The surface this binder covers on phosphoheptose isomerase is made of two loops and one face of a helix. The loops offer exposed aromatic rings and backbone groups, while the helix mixes nonpolar and positively charged side chains.

Target sequence: MKVYVDIDETICFYEGERYYPFAIPNKENIAKINKLYDEGHQITYWTARGTVTKIDWLSITKKQLNKWGCKFHHLSVGKKPAYDLLICDKTKRIEEI

Starting binder, 63 residues in three helices: PSRREIVEIIIRAYRRYFRRSPRATADTLETAVDFAEEMAETSSEEQFRRFYREWLRRMAKAA

Folding the sequences together gives this model.
């Protein structure tokens, strides 16, 4: 399958303000996505980081994913819409997997 | 103030924040510091200004 995975509040979390340099990895959730990768699914990390602010968060996001041991085929930063709610037929919350 | 001076202020604030953080690691601080330095060295004037404004908005309250 082609799988798109959010980053913030999905494979990382924050102790306070959502300030991307301070993201803390969620090791359990990362392992879930890595299992999908190992099963042969195409994994794209897809984040709204910088969509509103227009700050280029690509380099730090890539460094974070690599340091956290995330397996992925593609990374898309700053192109995801910044939404409050997604209503869709093809979604899962990370807790469901 | 120059970009270098601003980044030094930001990095000192990062170090203060991470001393109080129960779950942050040395890797988290290192990655944050490296990115702030990269922004100072390589980003456009507009990119750096947006970065500094975002830091002020998010972290100046917490510092």
């Amino acid at each position: 399958m082609k799988v798109y995975v959010d980053i913030d509040e999905t494979i990382c979390f924050y102790e306070g303000e959502r300030y991307y340099p301070f993201a803390i990895p969620n090791k359990e959730n990362i392992a879930k996505i890595n299992k999908l990768y190992d099963e042969g699914h195409q994994i794209t990390y897809w984040t709204a980081r910088g969509t509103v602010t227009k700050i280029d968060w690509l380099s730090i996001t890539k460094k974070q994913l690599n340091k956290w041991g995330c397996k992925f085929h593609h990374l898309s930063v700053g192109k995801k819409p910044a939404y409050d709610l997604l209503i869709c037929d093809k979604t899962k919350r990370i807790e469901e997997i | 103030p120059s970009r270098r001076e601003i980044v030094e202020i930001i990095i000192r604030a990062y170090r203060r924040y991470f001393r109080r953080s129960p779950r942050a690691t040395a890797d988290t601080l290192e990655t944050a510091v490296d990115f702030a330095e990269e922004m100072a060295e390589t980003s456009s004037e507009e990119q750096f200004r947006r970065f500094y404004r975002e830091w002020l908005r998010r972290m100046a309250k917490a510092a």

All structures and binding outcomes here are computed predictions, not measurements. Each design makes substitutions in the best design so far, initially the starting binder. Substitutions arrive together, so none can be judged alone. Substituted residues belong to the binder, and the residues they contact belong to the target.

## Design 1

We begin with F18→E, R23→L and Q47→N. In helix 1, F18 rests on target F22; loop residue R23 touches F13 and E15; in helix 3, Q47 touches I55 and hydrogen-bonds to the K54 and D56 backbone.

In this variant, the predicted interaction is essentially preserved, and we keep the starting binder. E18 loses contact and N47 holds only D56, while L23 adds target I24, perhaps compensating.

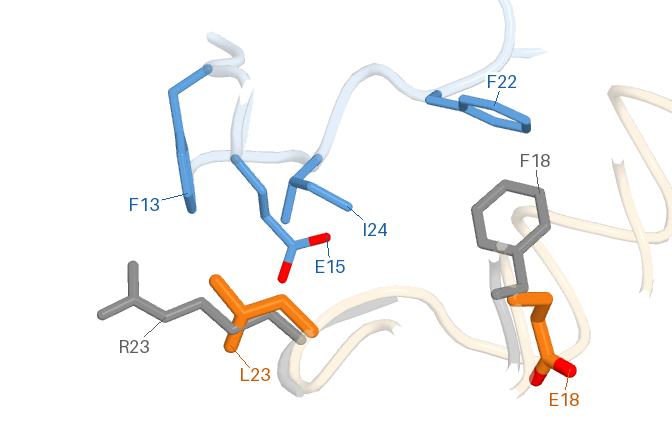
R23→L and F18→E near target F13, E15, F22 and I24, with old side chains gray, new ones orange and target residues blue. These views use one predicted model apiece and draw its polar contacts as dashes; the text goes by what most predictions agree on, which may be fewer bonds.

## Design 2

Next come A13→S, R23→L and R58→F. A13 has no steady contact. R58, in helix 3, forms a salt bridge with target E17 and lies against R18 and Y19.

Per the model, these substitutions probably enhance recognition, and this becomes the best design so far. F58 packs against target E17, Y19 and F22, L23 reaches I24, and binder R57 takes over the salt bridge. Adding aromatic packing while retaining the charge pair may explain the gain.

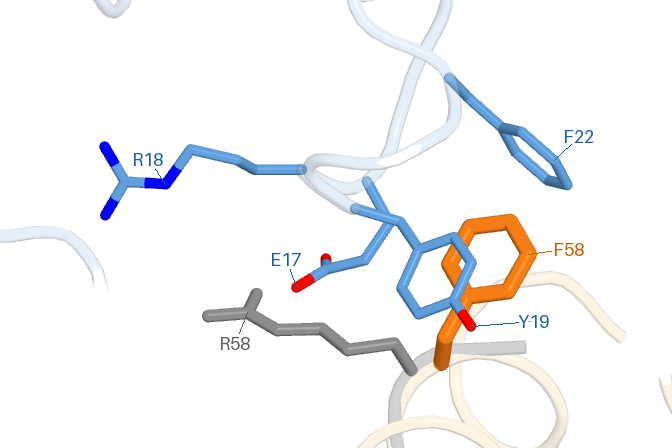
R58→F beside target E17, R18, Y19 and F22.

## Design 3

This design combines L23→R, F35→M and E54→Q. L23 touches target F13, E15 and I24; F35, in helix 2, packs against W57 and I60; E54, in helix 3, meets Y19 and I55.

Of the two, the best design so far is predicted to bind much better. R23 loses target I24 and Q54 loses Y19. M35 keeps its partners and adds P21, but a flexible chain may support them less well than a ring.

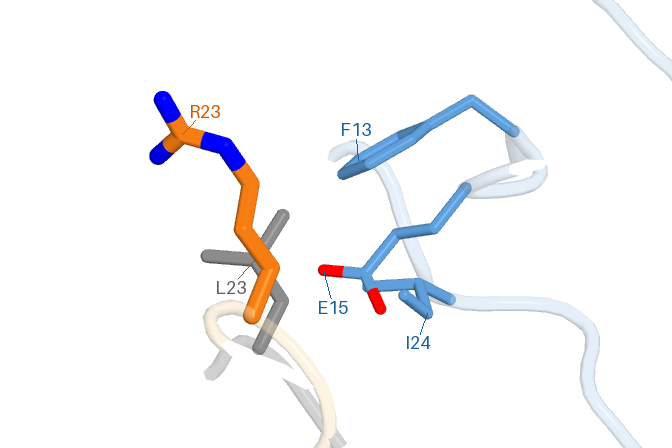
L23→R near target F13, E15 and I24.

## Design 4

Consider E38→K, R50→Q and F58→Y. In helix 2, E38 hydrogen-bonds to target S59. In helix 3, R50 bonds to the T53 backbone and lies along K54 and I55, while F58 covers E17, Y19 and F22.

The modeled complex suggests much looser binding, and no placement of the binder is reliable. One possible cause is repulsion between K38 and target K63.

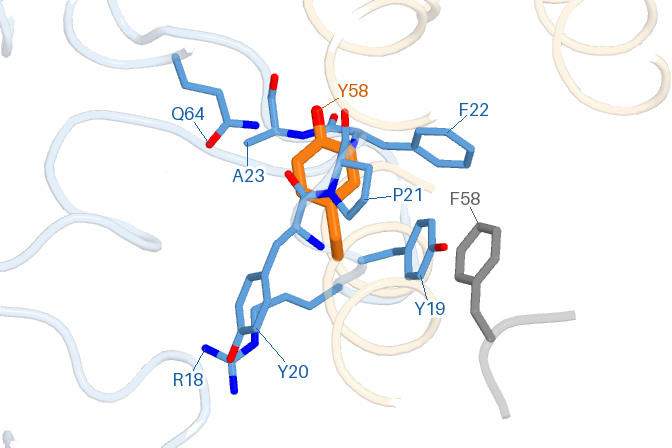
F58→Y, overlaid on the earlier pose, near target R18, Y19 and F22.

## Design 5

Here we make F18→Y, F35→R and F58→R. These phenylalanines touch, respectively, target F22, the W57 and I60 patch, and the surface around Y19.

The predicted effect on binding is a large reduction, with no trustworthy pose. The starting binder already accommodated R58, so suspicion falls more on R35, a charge against a nonpolar patch.

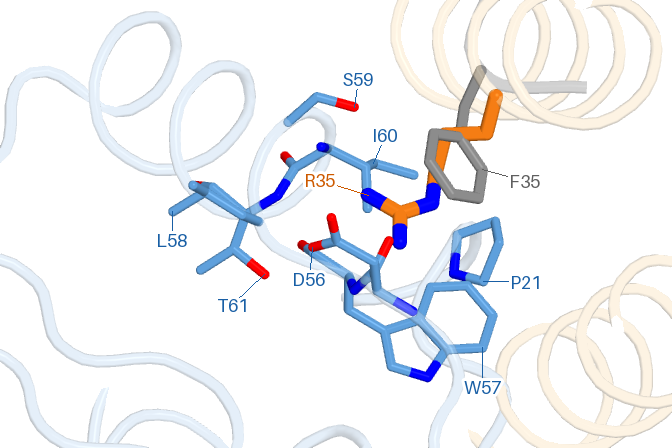
F35→R, overlaid on the earlier pose, near target W57, S59 and I60.

## Design 6

The substitutions are A32→L, R50→H and F51→Y. A32, in helix 2, sits against target P21; R50 holds the T53 to I55 stretch; F51 packs on W57.

The predicted interaction is greatly weakened. L32 adds target F22 and Y51 keeps W57, but H50 retains only I55, and the binder's loop loses its hydrogen bonds to E15. Histidine may be too short, or leucine may crowd the interface.

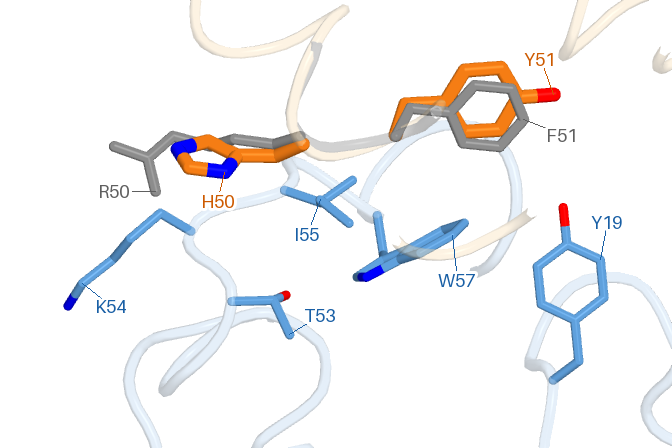
R50→H and F51→Y near target T53, K54, I55 and W57.

## Design 7

Now take Y17→W, T31→F and F58→N. Y17, in helix 1, bonds to target E15 and touches F22; T31, in helix 2, touches I60 and K63 and bonds to K67; F58 covers E17, Y19 and F22.

Per the model, recognition probably stays intact, and the substitutions are not adopted. N58 gives up target F22 and W17 the E15 bond, but F31 spreads along the helix to Q64, possibly offsetting those losses.

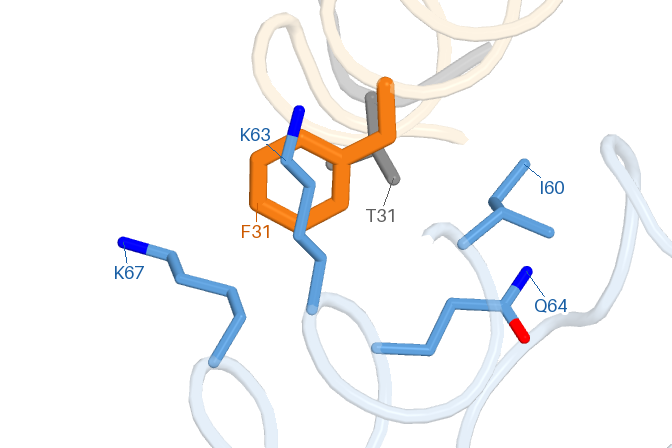
T31→F against target I60, K63, Q64 and K67.

## Design 8

We turn to Y14→M, E30→Q and Q47→N. Y14, in helix 1, packs on target Y19 and F22 and hydrogen-bonds to Y19; E30, in helix 2, pairs with K67; Q47 bonds to the K54 and D56 backbone.

The best design so far is, by a wide margin, the better predicted binder. M14 still packs but lacks the hydroxyl, Q30 loses the salt bridge, and N47 only grazes target K54. These polar losses probably add up.

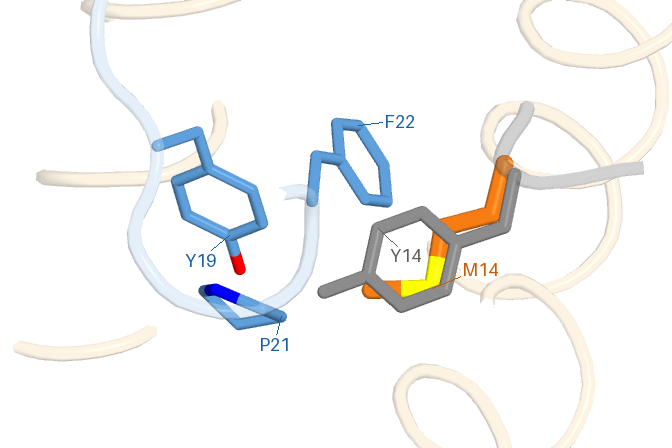
Y14→M beside target Y19, P21 and F22.

## Design 9

This design carries A24→S, F51→Y and E54→Y. Loop residue A24 brushes target E15, F51 packs on W57, and E54 meets Y19 and I55.

The modeled complex suggests about the same binding, so nothing is carried forward. Y54 adds target Y20 and W57 and bonds to the Y20 backbone, but Y51 makes only glancing contacts and binder R57 loses its salt bridge. Gains and losses seem to cancel.

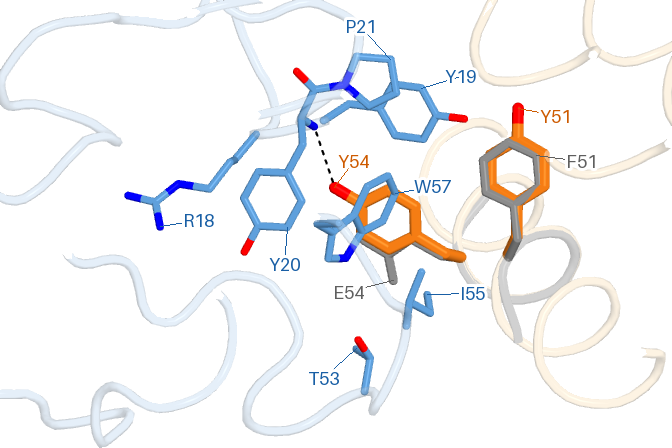
E54→Y and F51→Y near target Y19, Y20, I55 and W57.

## Design 10

Next are A24→V, T28→I and F58→W. A24 brushes target E15; T28, in helix 2, touches F22; F58 covers E17, Y19 and F22.

The predicted effect on binding is an improvement, making this the best design so far. V24 now packs on target F22, I28 spans F22 and I24, and W58 keeps the same partners with a broader ring. Larger nonpolar side chains plausibly bury the exposed F22 more fully.

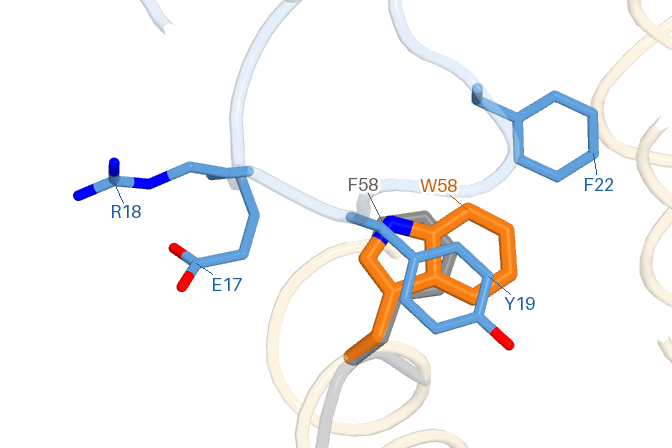
F58→W against target E17, R18, Y19 and F22.

## Design 11

Here the substitutions are Y14→M, V24→P and E38→Q. Y14 engages target Y19 and F22, V24 touches F22, and E38 bonds to S59.

The predicted interaction is weakened. Q38 keeps its hydrogen bond, but M14 loses target Y19 and P24 has no steady partner. Thinner coverage of the aromatic loop is a likely cause.

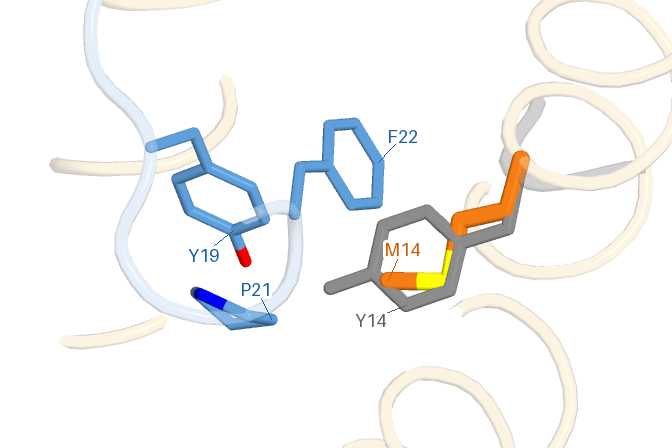
Y14→M near target Y19, P21 and F22.

## Design 12

Consider Y14→L, E30→S and R57→M. Y14 bonds to target Y19, E30 pairs with K67, and R57 by now has no steady contact.

Per the model, these substitutions probably impair recognition. L14 packs on target Y19 and F22 without the hydrogen bond, and both S30 and binder T31 lose K67. Packing alone does not appear to replace these polar links.

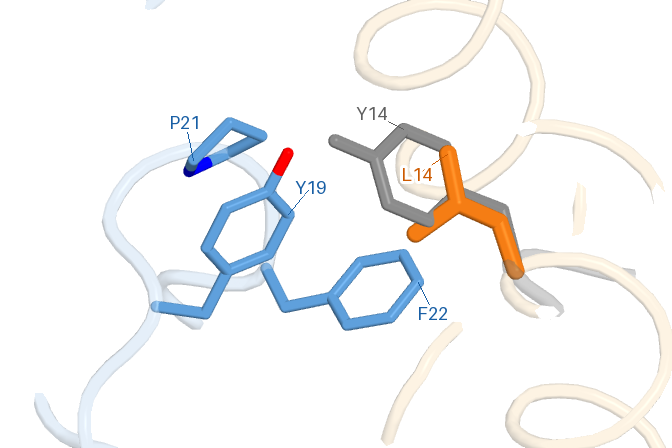
Y14→L near target Y19, P21 and F22.

## Design 13

We make I28→H, E30→F and Q47→G. I28 spans target F22 and I24, E30 pairs with K67, and Q47 holds the K54 to D56 stretch.

Of the two, the better predicted binder is the best design so far. H28 trades target I24 for a bond to the A23 backbone, which seems too little to offset F30 and G47 losing contact.

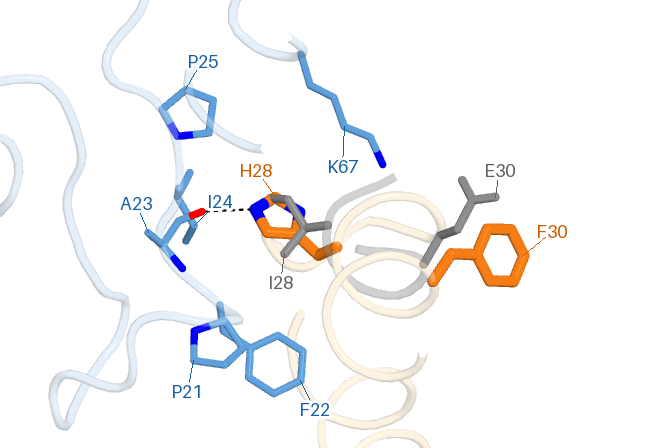
I28→H and E30→F near target F22, A23, I24 and K67.

## Design 14

This design combines I28→F, F35→H and K61→N. I28 touches target F22 and I24, F35 packs on W57 and I60, and K61, in helix 3, touches E17.

The modeled complex suggests far looser binding. F28 leaves both partners for target P25, perhaps because it is too bulky. H35 and N61 keep their contacts, though polar histidine may suit its patch poorly.

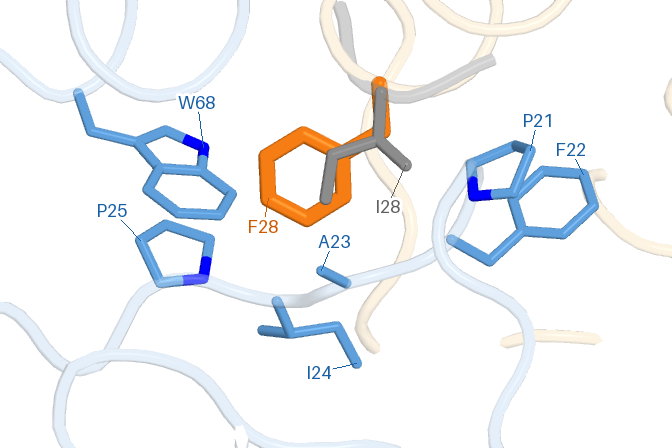
I28→F near target F22, I24 and P25.

## Design 15

Now take Y17→M, L23→K and R50→Y. Y17 touches target F22, L23 touches F13 and E15, and R50 lies along K54 and I55, bonding to the T53 backbone.

The predicted effect on binding is a large reduction. All the packing partners remain, and Y50 loses the backbone bond. The contacts hardly explain so steep a drop.

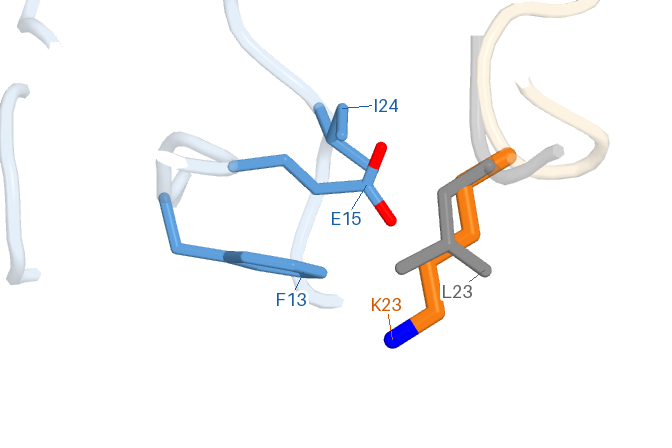
L23→K near target F13, E15 and I24.

## Design 16

The substitutions are Y14→M, F35→Y and K61→N. Y14 engages target Y19 and F22, F35 rests on W57 and I60, and K61 touches E17.

In this variant, the predicted interaction is weakened. Y35 adds target P21 and N61 keeps E17, but M14 loses Y19, and binder L23 slips off F13 and E15. A poorer hold on that loop may be responsible.

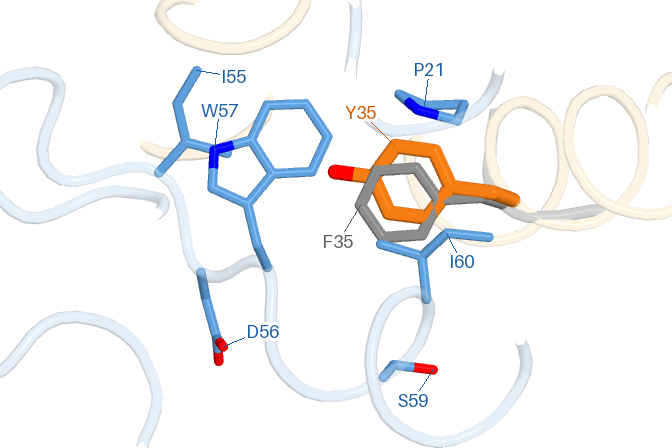
F35→Y near target P21, W57 and I60.

## Design 17

Next come Y17→W, E38→R and E54→K. Y17 touches target F22, E38 bonds to S59, and E54 meets Y19 and I55.

Per the model, recognition is probably severely impaired. The binder shifts to a different pose, with W17 against target K54 and neither R38 nor K54 of the binder in steady contact. Two charge reversals facing a lysine-bearing surface are a plausible cause.

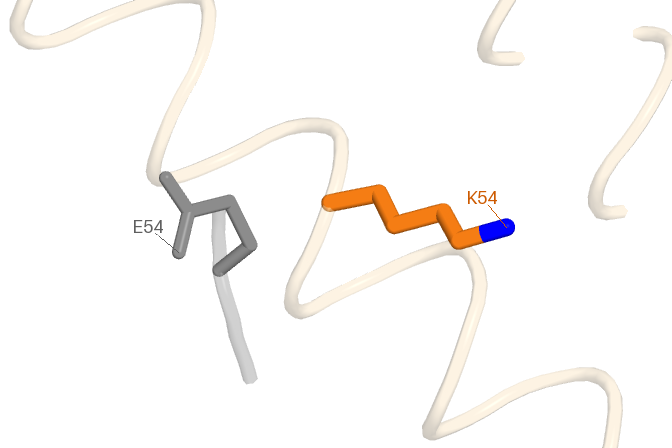
E54→K, with the old binder overlaid on the new pose and no target residue close enough to draw.

## Design 18

Consider T31→D, A32→I and E38→H, all in helix 2. T31 touches target I60, K63 and K67; A32 sits against P21 and F22; E38 bonds to S59.

The best design so far is much the better predicted binder. D31 pairs with target K67, but binder E30 loses that bridge, so the charge pair merely moves. D31 also loses I60, I32 loses F22 and H38 loses S59, which together probably account for the drop.

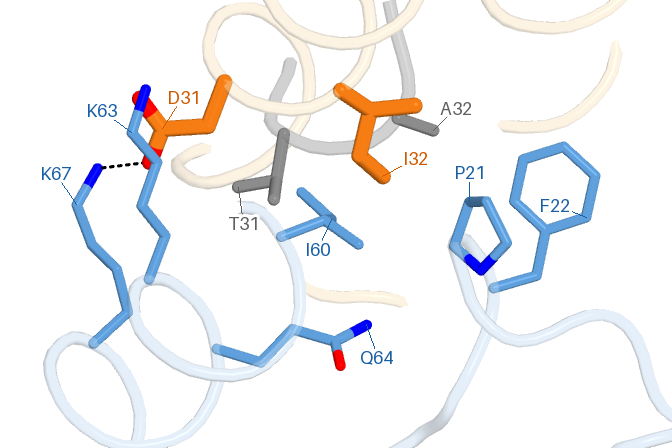
T31→D and A32→I near target P21, F22, I60 and K67.

## Design 19

We make Q47→Y, W58→M and K61→F, all in helix 3. Q47 holds target K54 to D56, W58 covers E17, Y19 and F22, and K61 touches E17.

The modeled complex suggests much looser binding. Y47 keeps only the D56 bond, M58 shifts to Y19 and W57, and F61 reaches Y19 and F22. Neither of the last two holds target E17, so the loss may come from both ends of the helix.

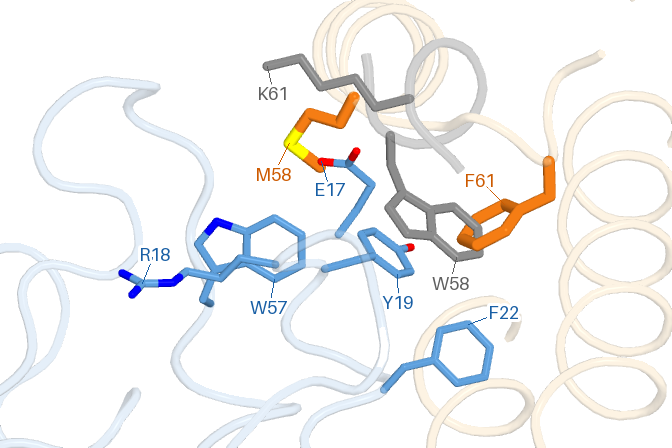
W58→M and K61→F near target E17, Y19, F22 and W57.

## What the target wants

The best overall is design 10, predicted to bind far better than the starting binder. It carries A13→S, R23→L, A24→V, T28→I and R58→W.

Final sequence: PSRREIVEIIIRSYRRYFRRSPLVTADILETAVDFAEEMAETSSEEQFRRFYREWLRWMAKAA

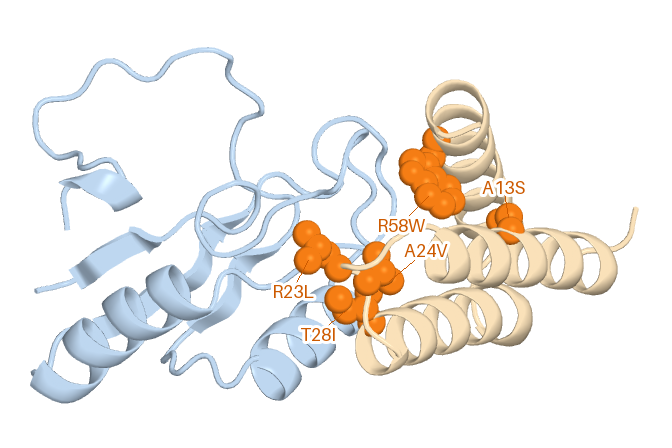
The final complex, with the target pale blue, the binder pale orange and side chains that differ from the start as orange spheres.

The predictions favor surrounding target Y19 and F22 with aromatic and nonpolar side chains: binder Y14, with its hydrogen-bonding hydroxyl, together with Y17, V24, I28 and W58. Binder L23 covers target F13, a small A32 fits against P21, and F35 and F51 pack on W57.

Around this core, they favor acidic binder residues facing the target helix: E30 for K67, D34 for K63 and E38 for S59. Long polar side chains, binder Q47 and R50, reach the target backbone from T53 to D56. Binder positions 31 and 54 appear able to accept aromatic rings, though without a predicted gain.

The predictions argue against positive charge at binder positions 35, 38 and 54, extra bulk at 32, and replacing Y14, F35 or R50. Every design with such a change is predicted to bind less well, although other substitutions always accompanied it.